# Mutating a minibinder against an aldehyde-activating protein

Our target was an aldehyde-activating protein from an unclassified Acidovorax, possibly just one domain of it.

Target sequence: MKIYEGHCHCGTVKFEALISLQDPFRCNCSFCVRRGAVMHRAEPGSFQWASTDSEMGTKSYGSKDFAQHYFCTRCGIQCFTDIRRNGQQAYAVNLACIDGLDLGQISPRMFDGASLP

Starting binder sequence: QSAREITSDLLVNYLKTGKFDPDAVKKVFPKDEVFNLFENIIDEIKEDPKKTEKKFRKIRKAVKKGDKKYSFITEKQFRNMRIMVNVQLHIALQ

The predicted pose of the binder on its target:
Amino acid sequence: MKIYEGHCHCGTVKFEALISLQDPFRCNCSFCVRRGAVMHRAEPGSFQWASTDSEMGTKSYGSKDFAQHYFCTRCGIQCFTDIRRNGQQAYAVNLACIDGLDLGQISPRMFDGASLP
Amino acid sequence: QSAREITSDLLVNYLKTGKFDPDAVKKVFPKDEVFNLFENIIDEIKEDPKKTEKKFRKIRKAVKKGDKKYSFITEKQFRNMRIMVNVQLHIALQ
């Protein structure tokens, strides 16, 4: 487990987080199956933009009750998700945004997001 | 071992023990002014995490603006400080 640095395709969005790589996941809900990303939760409180205020290059899409998926407004790459459920908040990152990860060596579990209300 | 790698190890050990080892912190922040700022913030979180969150937000804004009060902190040092402070604040404010 260590601090990983990630970015979108064009480099406008840059972020960092402490990640264990022990619980990568995909989600079977309509959005996630079409987006096709392997996600991983950041350790609590460890997600941050690589610069102090570089939020301006992102927008979000999602449910007010469950998840907001943040994507780069220039290149369209979804970089991370703000997950809110049962009074809990977590960030998950798109592992494809982290340089040097061999995604072929990663075996994600399927999270059953399609069963959520 | 780089300061970033030491910061990763500090965070891993913090999640296990609830403590940042001062000897390892001193390697990340060798200048006394930066070390003392960090240690004071960590102690203040233990006393009043909501007040300390507001204080740290003001420090972040001041550092971003290039305020001379914080000219002794490099951008790299502040990134390492920020992730450690935010992890402890997050846990304290749950």

Every structure and outcome you will meet here came from a model's prediction, and none from an experiment.

## Round 1: L11->N

Let's begin in the binder's first helix, where L11 rested against the target's I3 and L18. Following L11->N, the binder was predicted to bind the target far more weakly. The asparagine lost I3 and only grazed L18. Presumably a short, polar amide was a poor substitute for leucine between those greasy side chains.

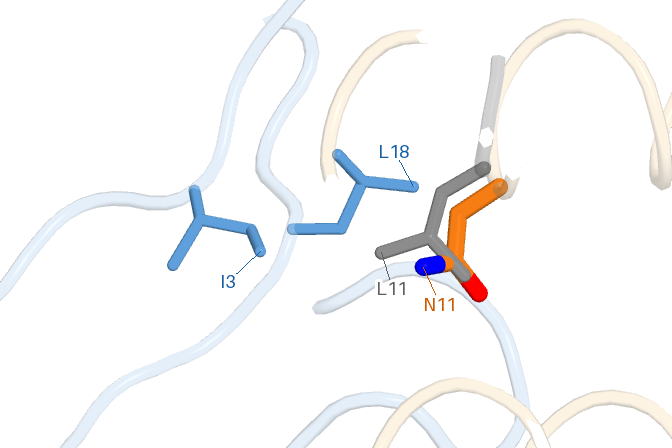
L11->N beside target I3 and L18, with the old side chain gray, the new one orange and target residues blue. Throughout, dashed lines are the polar contacts of just the one model drawn; the text goes by what most predictions agree on, which may be fewer bonds.

## Round 2: R4->E/H90->T

The binder's R4 lay against target I3 and formed salt bridges with E5 and E16, while H90, in helix 5, touched the target's P44 and G45. R4->E/H90->T made no real difference to predicted binding. Threonine kept the histidine's contacts, but glutamate lost the arginine's and put a negative charge near E5. You might have expected a penalty; perhaps those salt bridges were worth little, although a paired change can hide offsetting effects.

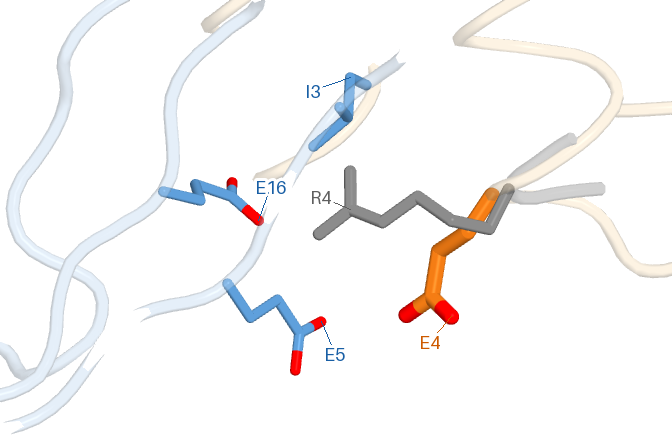
R4->E with target I3, E5 and E16.

## Round 3: E75->K/I83->L

Both mutations fell in helix 5, where E75 had no lasting partner on the target and I83 sat against target I3 and S46. With E75->K/I83->L, predicted binding deteriorated versus the running best, still our starting design. The lysine found no partner either, while leucine kept I3 and S46 and added Q48. The contacts don't explain the loss, and this round couldn't separate the two mutations.

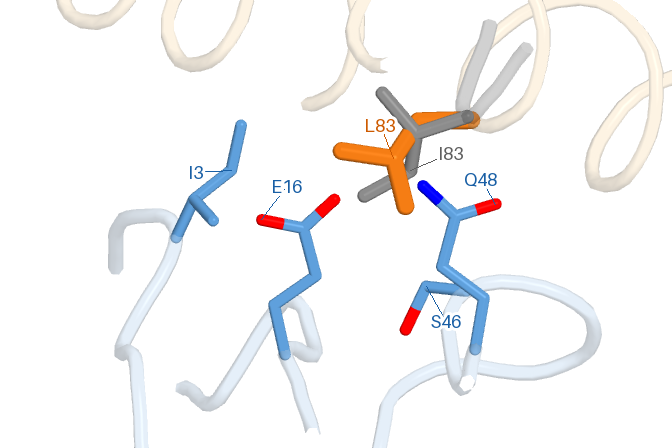
I83->L with target I3, E16, S46 and Q48.

## Round 4: R4->E/L11->F

Here we returned to the binder's R4, with its bridges to target E5 and E16, and L11, which touched target I3 and L18. Following R4->E/L11->F, the binder was expected to bind far more weakly.

The pose shifted. The glutamate paired with target K2, and phenylalanine reached M1 as well as I3 and L18. But the binder's T7 left I3, and S8 lost both K2 and its hydrogen bond to the I3 backbone. Since R4->E had been tolerated in another pairing, I suspect the bulky ring displaced the helix, though it was never tested alone.

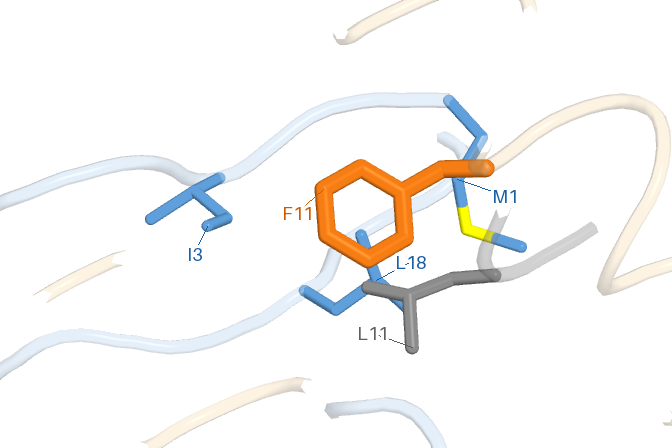
L11->F with target M1, I3 and L18, the old binder laid onto the new pose.

## Round 5: R82->H

In helix 5, R82 leaned on and hydrogen-bonded to the target's Q48, and it also bonded to the backbone of W49. R82->H left modelled binding about where it was. Histidine kept the Q48 interactions and gave up W49, which suggests that the arginine's longer reach was dispensable.

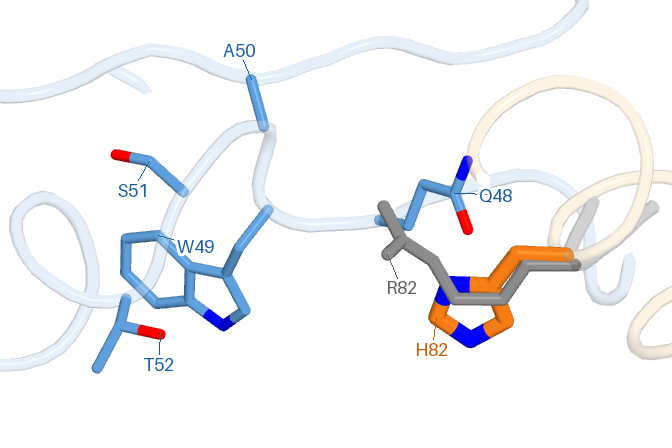
R82->H beside the target stretch from Q48 to T52.

## Round 6: S8->W

The binder's S8, in helix 1, nestled against target K2 and hydrogen-bonded to the backbone of I3. With S8->W, computed binding deteriorated sharply versus the running best. The model could not place this binder reliably, so I have no new contacts to describe. Tryptophan likely had no room so close to the target's backbone, and it also removed the serine's hydroxyl.

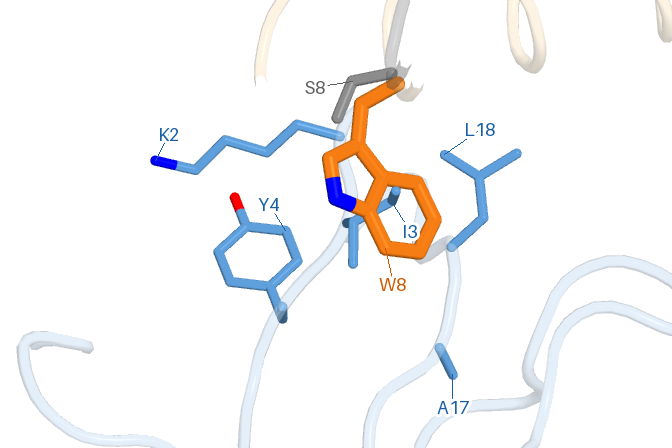
S8->W laid onto the earlier design's pose, with target K2, I3, Y4, A17 and L18.

## Round 7: R4->Y/L15->H

These mutations flanked the contact face of helix 1, where R4 met target I3, E5 and E16, and L15 touched target E43. Following R4->Y/L15->H, the binder was predicted to bind far more weakly. No trustworthy pose emerged. A bulky ring at position 4 or a more polar residue at 15 might have unsettled the helix, but we couldn't tell which.

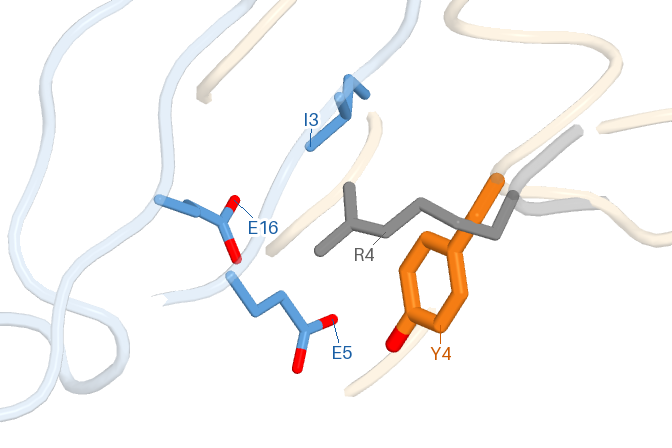
R4->Y laid onto the earlier design's pose, with target I3, E5 and E16.

## Round 8: V12->I

Also in helix 1, V12 touched the target's first residue, M1. V12->I was predicted to have little effect on binding. Isoleucine made the same contact, so its extra carbon was apparently accommodated without finding anything new to do.

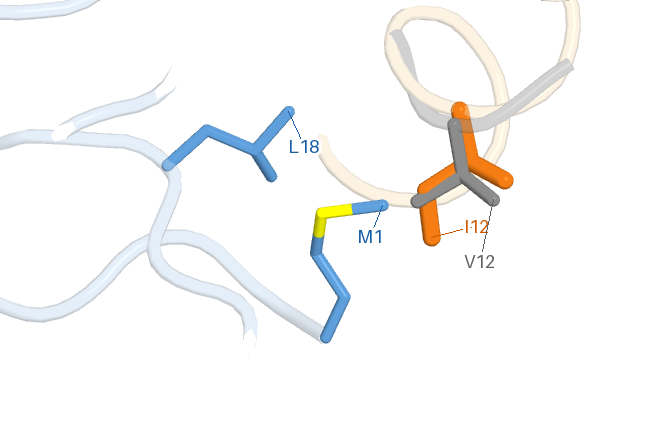
V12->I with target M1 and L18.

## Round 9: S8->F/I83->S

This pair changed the binder's S8, which held target K2 and the I3 backbone, and I83, which met target I3 and S46. With S8->F/I83->S, predicted binding fell far below the running best. The model settled on no convincing arrangement. Phenylalanine may have crowded position 8, as tryptophan seemed to, while serine removed hydrophobic bulk at 83. Either could have been enough.

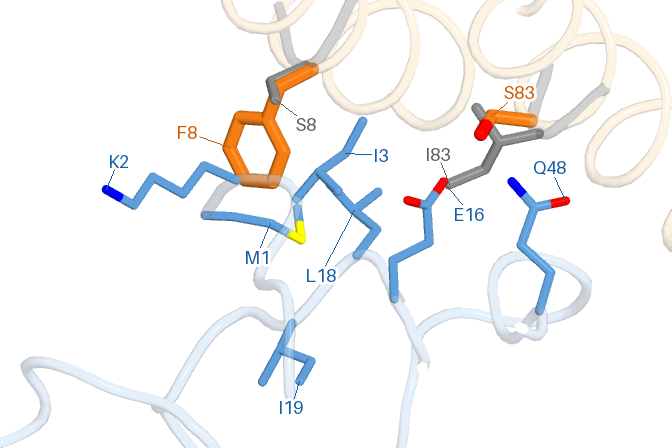
S8->F/I83->S laid onto the earlier design's pose, with target residues including K2, I3, E16 and Q48.

## Round 10: K26->R/R82->H

K26, in the binder's second helix, made no consistent contact with the target, while R82 engaged target Q48 and the W49 backbone. Following K26->R/R82->H, the binder was predicted to bind about as strongly as before. The new arginine stayed clear of the target, and histidine again kept only Q48. Elsewhere, the binder's K64 gained a salt bridge to target E55, with no evident benefit.

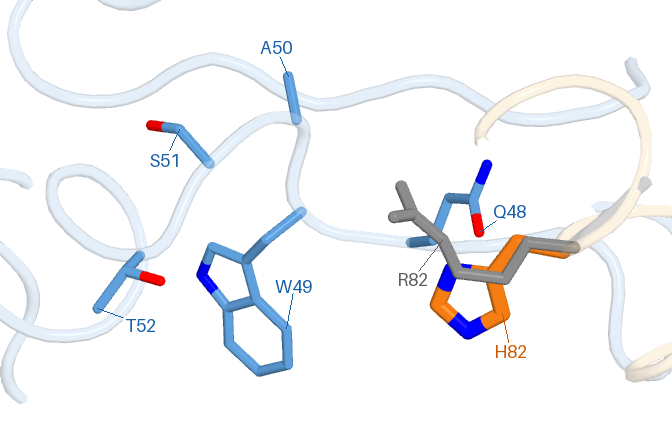
R82->H with target Q48, W49, A50, S51 and T52.

## Round 11: K64->H/I83->T

In the running best, K64 in helix 4 just brushed the target's T52, and I83 rested on target I3 and S46. K64->H/I83->T was expected to impair binding. Histidine settled against T52. Threonine kept S46 and hydrogen-bonded to target E16 and Q48, but it lost I3, and the binder's R82 let go of the W49 backbone. Polar bonds may have been poor payment for hydrophobic contact, though neither mutation was isolated.

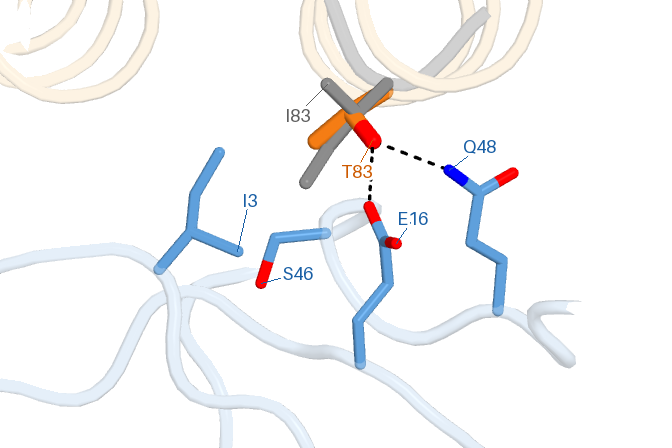
I83->T with target I3, E16, S46 and Q48.

## Round 12: K26->R/R60->H

Neither K26 in helix 2 nor R60 in helix 4 had a regular partner on the target. With K26->R/R60->H, predicted binding improved over the running best, and we carried both mutations forward. Neither new residue engaged the target, so the contacts offer no explanation. An effect on the binder's own fold is conceivable. K26->R had shown no benefit alongside R82->H, but R60->H was never tried alone, so the credit stayed with the pair.

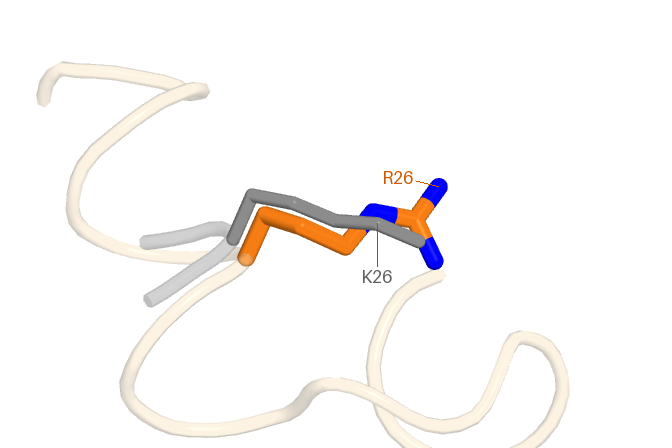
K26->R, with no target residue near enough to draw.

## Round 13: E75->K/R79->M

In our new running best, E75 skimmed the target's A50. R79, a turn along helix 5, bridged to target E5 and E16 and hydrogen-bonded through its own backbone to Q48. Following E75->K/R79->M, the binder was expected to bind about as strongly as before. Lysine made no persistent contact. Methionine kept the backbone bond and lay against E16, Q48 and A50, so close packing may have made up for the missing salt bridges.

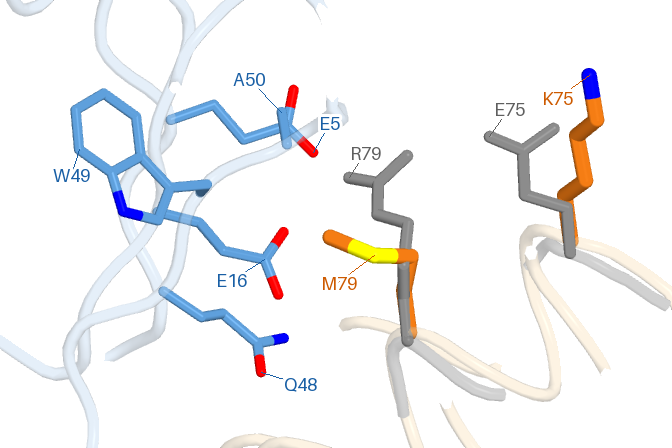
R79->M/E75->K with target E5, E16, Q48, W49 and A50.

## Round 14: I83->M

Now we changed only the binder's I83, still sitting against target I3 and S46. I83->M was predicted to improve binding, and it joined the running best.

Methionine kept both partners, extended to target E16, A17 and Q48, and made a hydrogen bond from its own backbone to Q48. The binder's R79 gained contact with target A50 while losing its bridge to E5. My reading is that a long, flexible, unbranched side chain filled space that isoleucine couldn't reach.

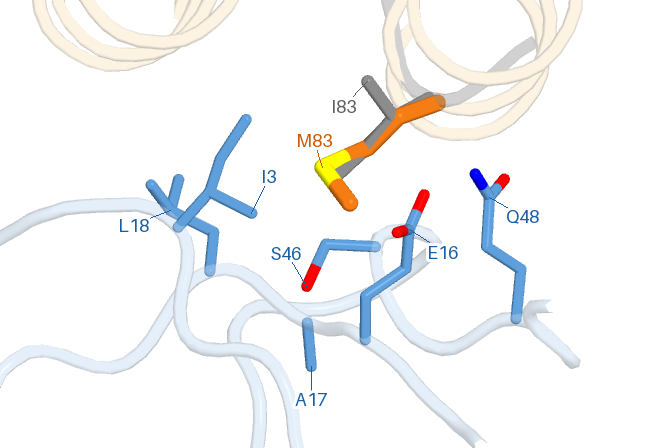
I83->M with target I3, E16, A17, L18, S46 and Q48.

## Round 15: L11->M/V87->N

The binder's L11 touched target I3 and L18, and V87, in helix 5, covered the target's loop at G45 and S46. With L11->M/V87->N, modelled binding deteriorated greatly versus the running best. Methionine held L18 but lost I3. Asparagine traded the valine's contacts for a hydrogen bond to the backbone of target P44, and the binder's L15 came away from target E43. Both helices lost nonpolar contact, which plausibly outweighed the new bond, though the blame couldn't be divided.

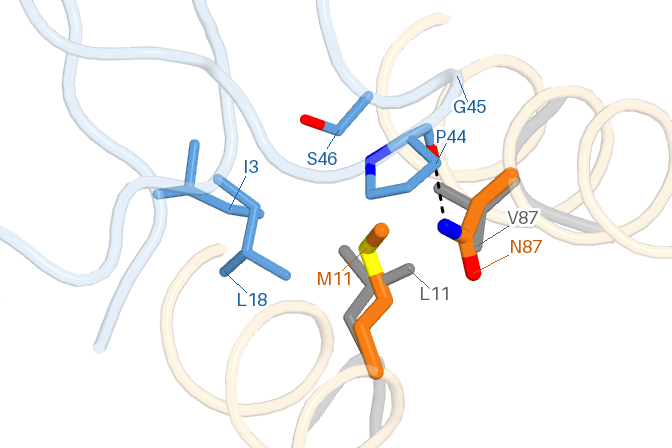
V87->N/L11->M with target I3, L18, P44, G45 and S46.

## Round 16: M83->L

The binder's M83 spanned target I3, E16, A17, S46 and Q48. Following M83->L, the binder was predicted to bind far more weakly. Leucine lost E16, A17 and the backbone bond to Q48. The binder's L11 also slipped off target L18, and R79 left A50, although it regained its bridge to E5. Leucine and methionine are similar in size and both hydrophobic, so shape and reach seemed to be what counted.

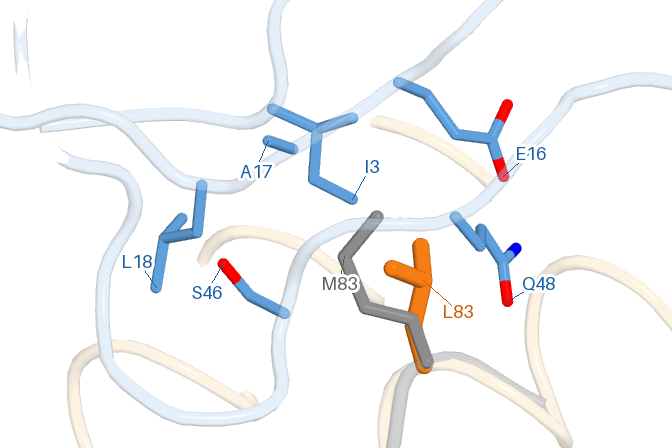
M83->L with target I3, E16, A17, L18, S46 and Q48.

## Round 17: K64->Y

By this point the binder's K64 rested on target T52 and formed a salt bridge with E55. K64->Y made no appreciable difference to computed binding. Tyrosine stayed on T52 and gave up the bridge. That charge pair may have contributed little, as is common where water competes for the charges.

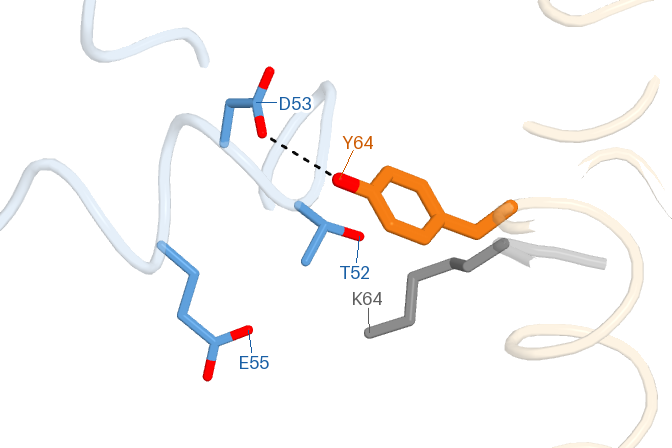
K64->Y with target T52, D53 and E55.

## Round 18: L15->Y

Back in helix 1, L15 lay against the target's M1 and E43. With L15->Y, predicted binding held steady versus the running best, so leucine stayed. Tyrosine kept E43, exchanged M1 for L18 and P44, and hydrogen-bonded to the P44 backbone. There was evidently room for a ring, but its new interactions seemed only to balance what was lost.

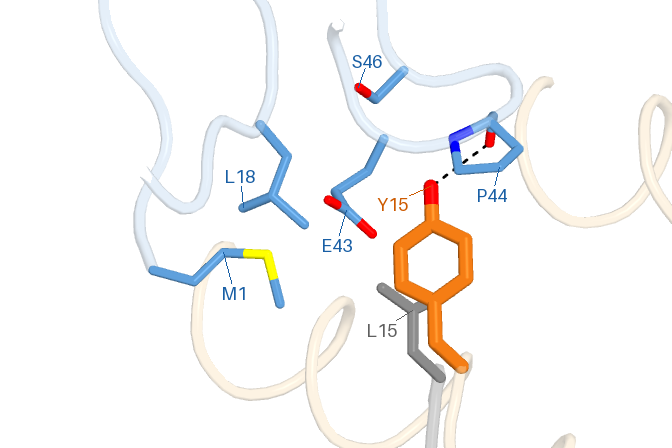
L15->Y with target M1, L18, E43, P44 and S46.

## Round 19: K64->N

Here again we changed the binder's K64, with its contact to target T52 and its bridge to E55. Following K64->N, the binder was expected to bind about as strongly as before. The short asparagine lost E55 and scarcely reached T52. Together with the tyrosine result, this suggested that little depended on this corner of the interface.

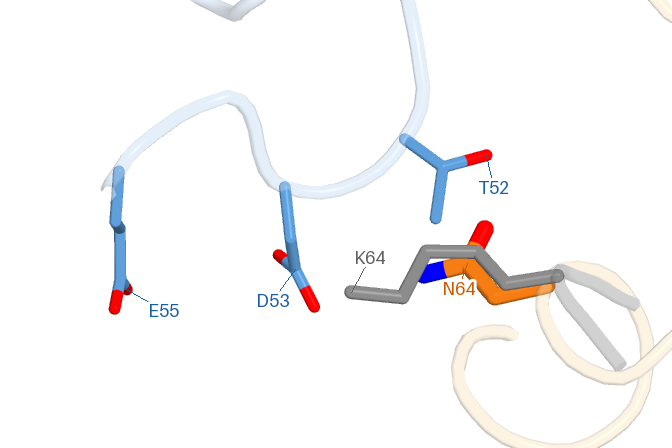
K64->N with target T52, D53 and E55.

## The resulting design

The best design overall came from round 14 and carried K26->R/R60->H/I83->M. It was predicted to bind far better than the starting design, with a confidently modelled interface.

Final binder sequence: QSAREITSDLLVNYLKTGKFDPDAVRKVFPKDEVFNLFENIIDEIKEDPKKTEKKFRKIHKAVKKGDKKYSFITEKQFRNMRMMVNVQLHIALQ

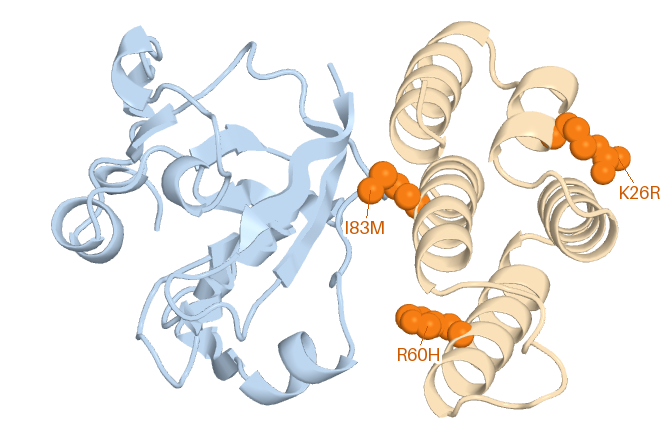
The whole final complex, with the target pale blue, the binder pale orange and side chains that differ from the start as orange spheres.

## What this target wants from a binder

So what should you take away? The predictions favored helices 1 and 5 converging on the target's I3, with binder positions 8, 11 and 83 carrying the interface. At 83 they favored methionine, long and flexible enough to reach target E16, A17 and Q48. At 8 they favored the small serine, bonded to the target's I3 backbone, and at 11 leucine, spanning target I3 and L18. Valine at 87 seemed worth keeping against the target's G45 and S46, although its replacement came in a pair.

The models were more forgiving around this core. They accepted isoleucine at binder position 12, tyrosine at 15, histidine at 82, and tyrosine or asparagine at 64. In paired changes, they also tolerated threonine at 90 and the loss of salt bridges at 4 or 79. Away from the interface, they preferred R26 and H60 together, for reasons that remained unclear.

As for what to avoid, the predictions argued against aromatic rings at binder position 8, asparagine at 11 and leucine at 83. With less certainty, they also disfavored phenylalanine or methionine at 11, the R4->Y/L15->H combination, and small polar residues at 83 or 87. Above all, they favored a snug nonpolar fit in the core over extra hydrogen bonds or salt bridges.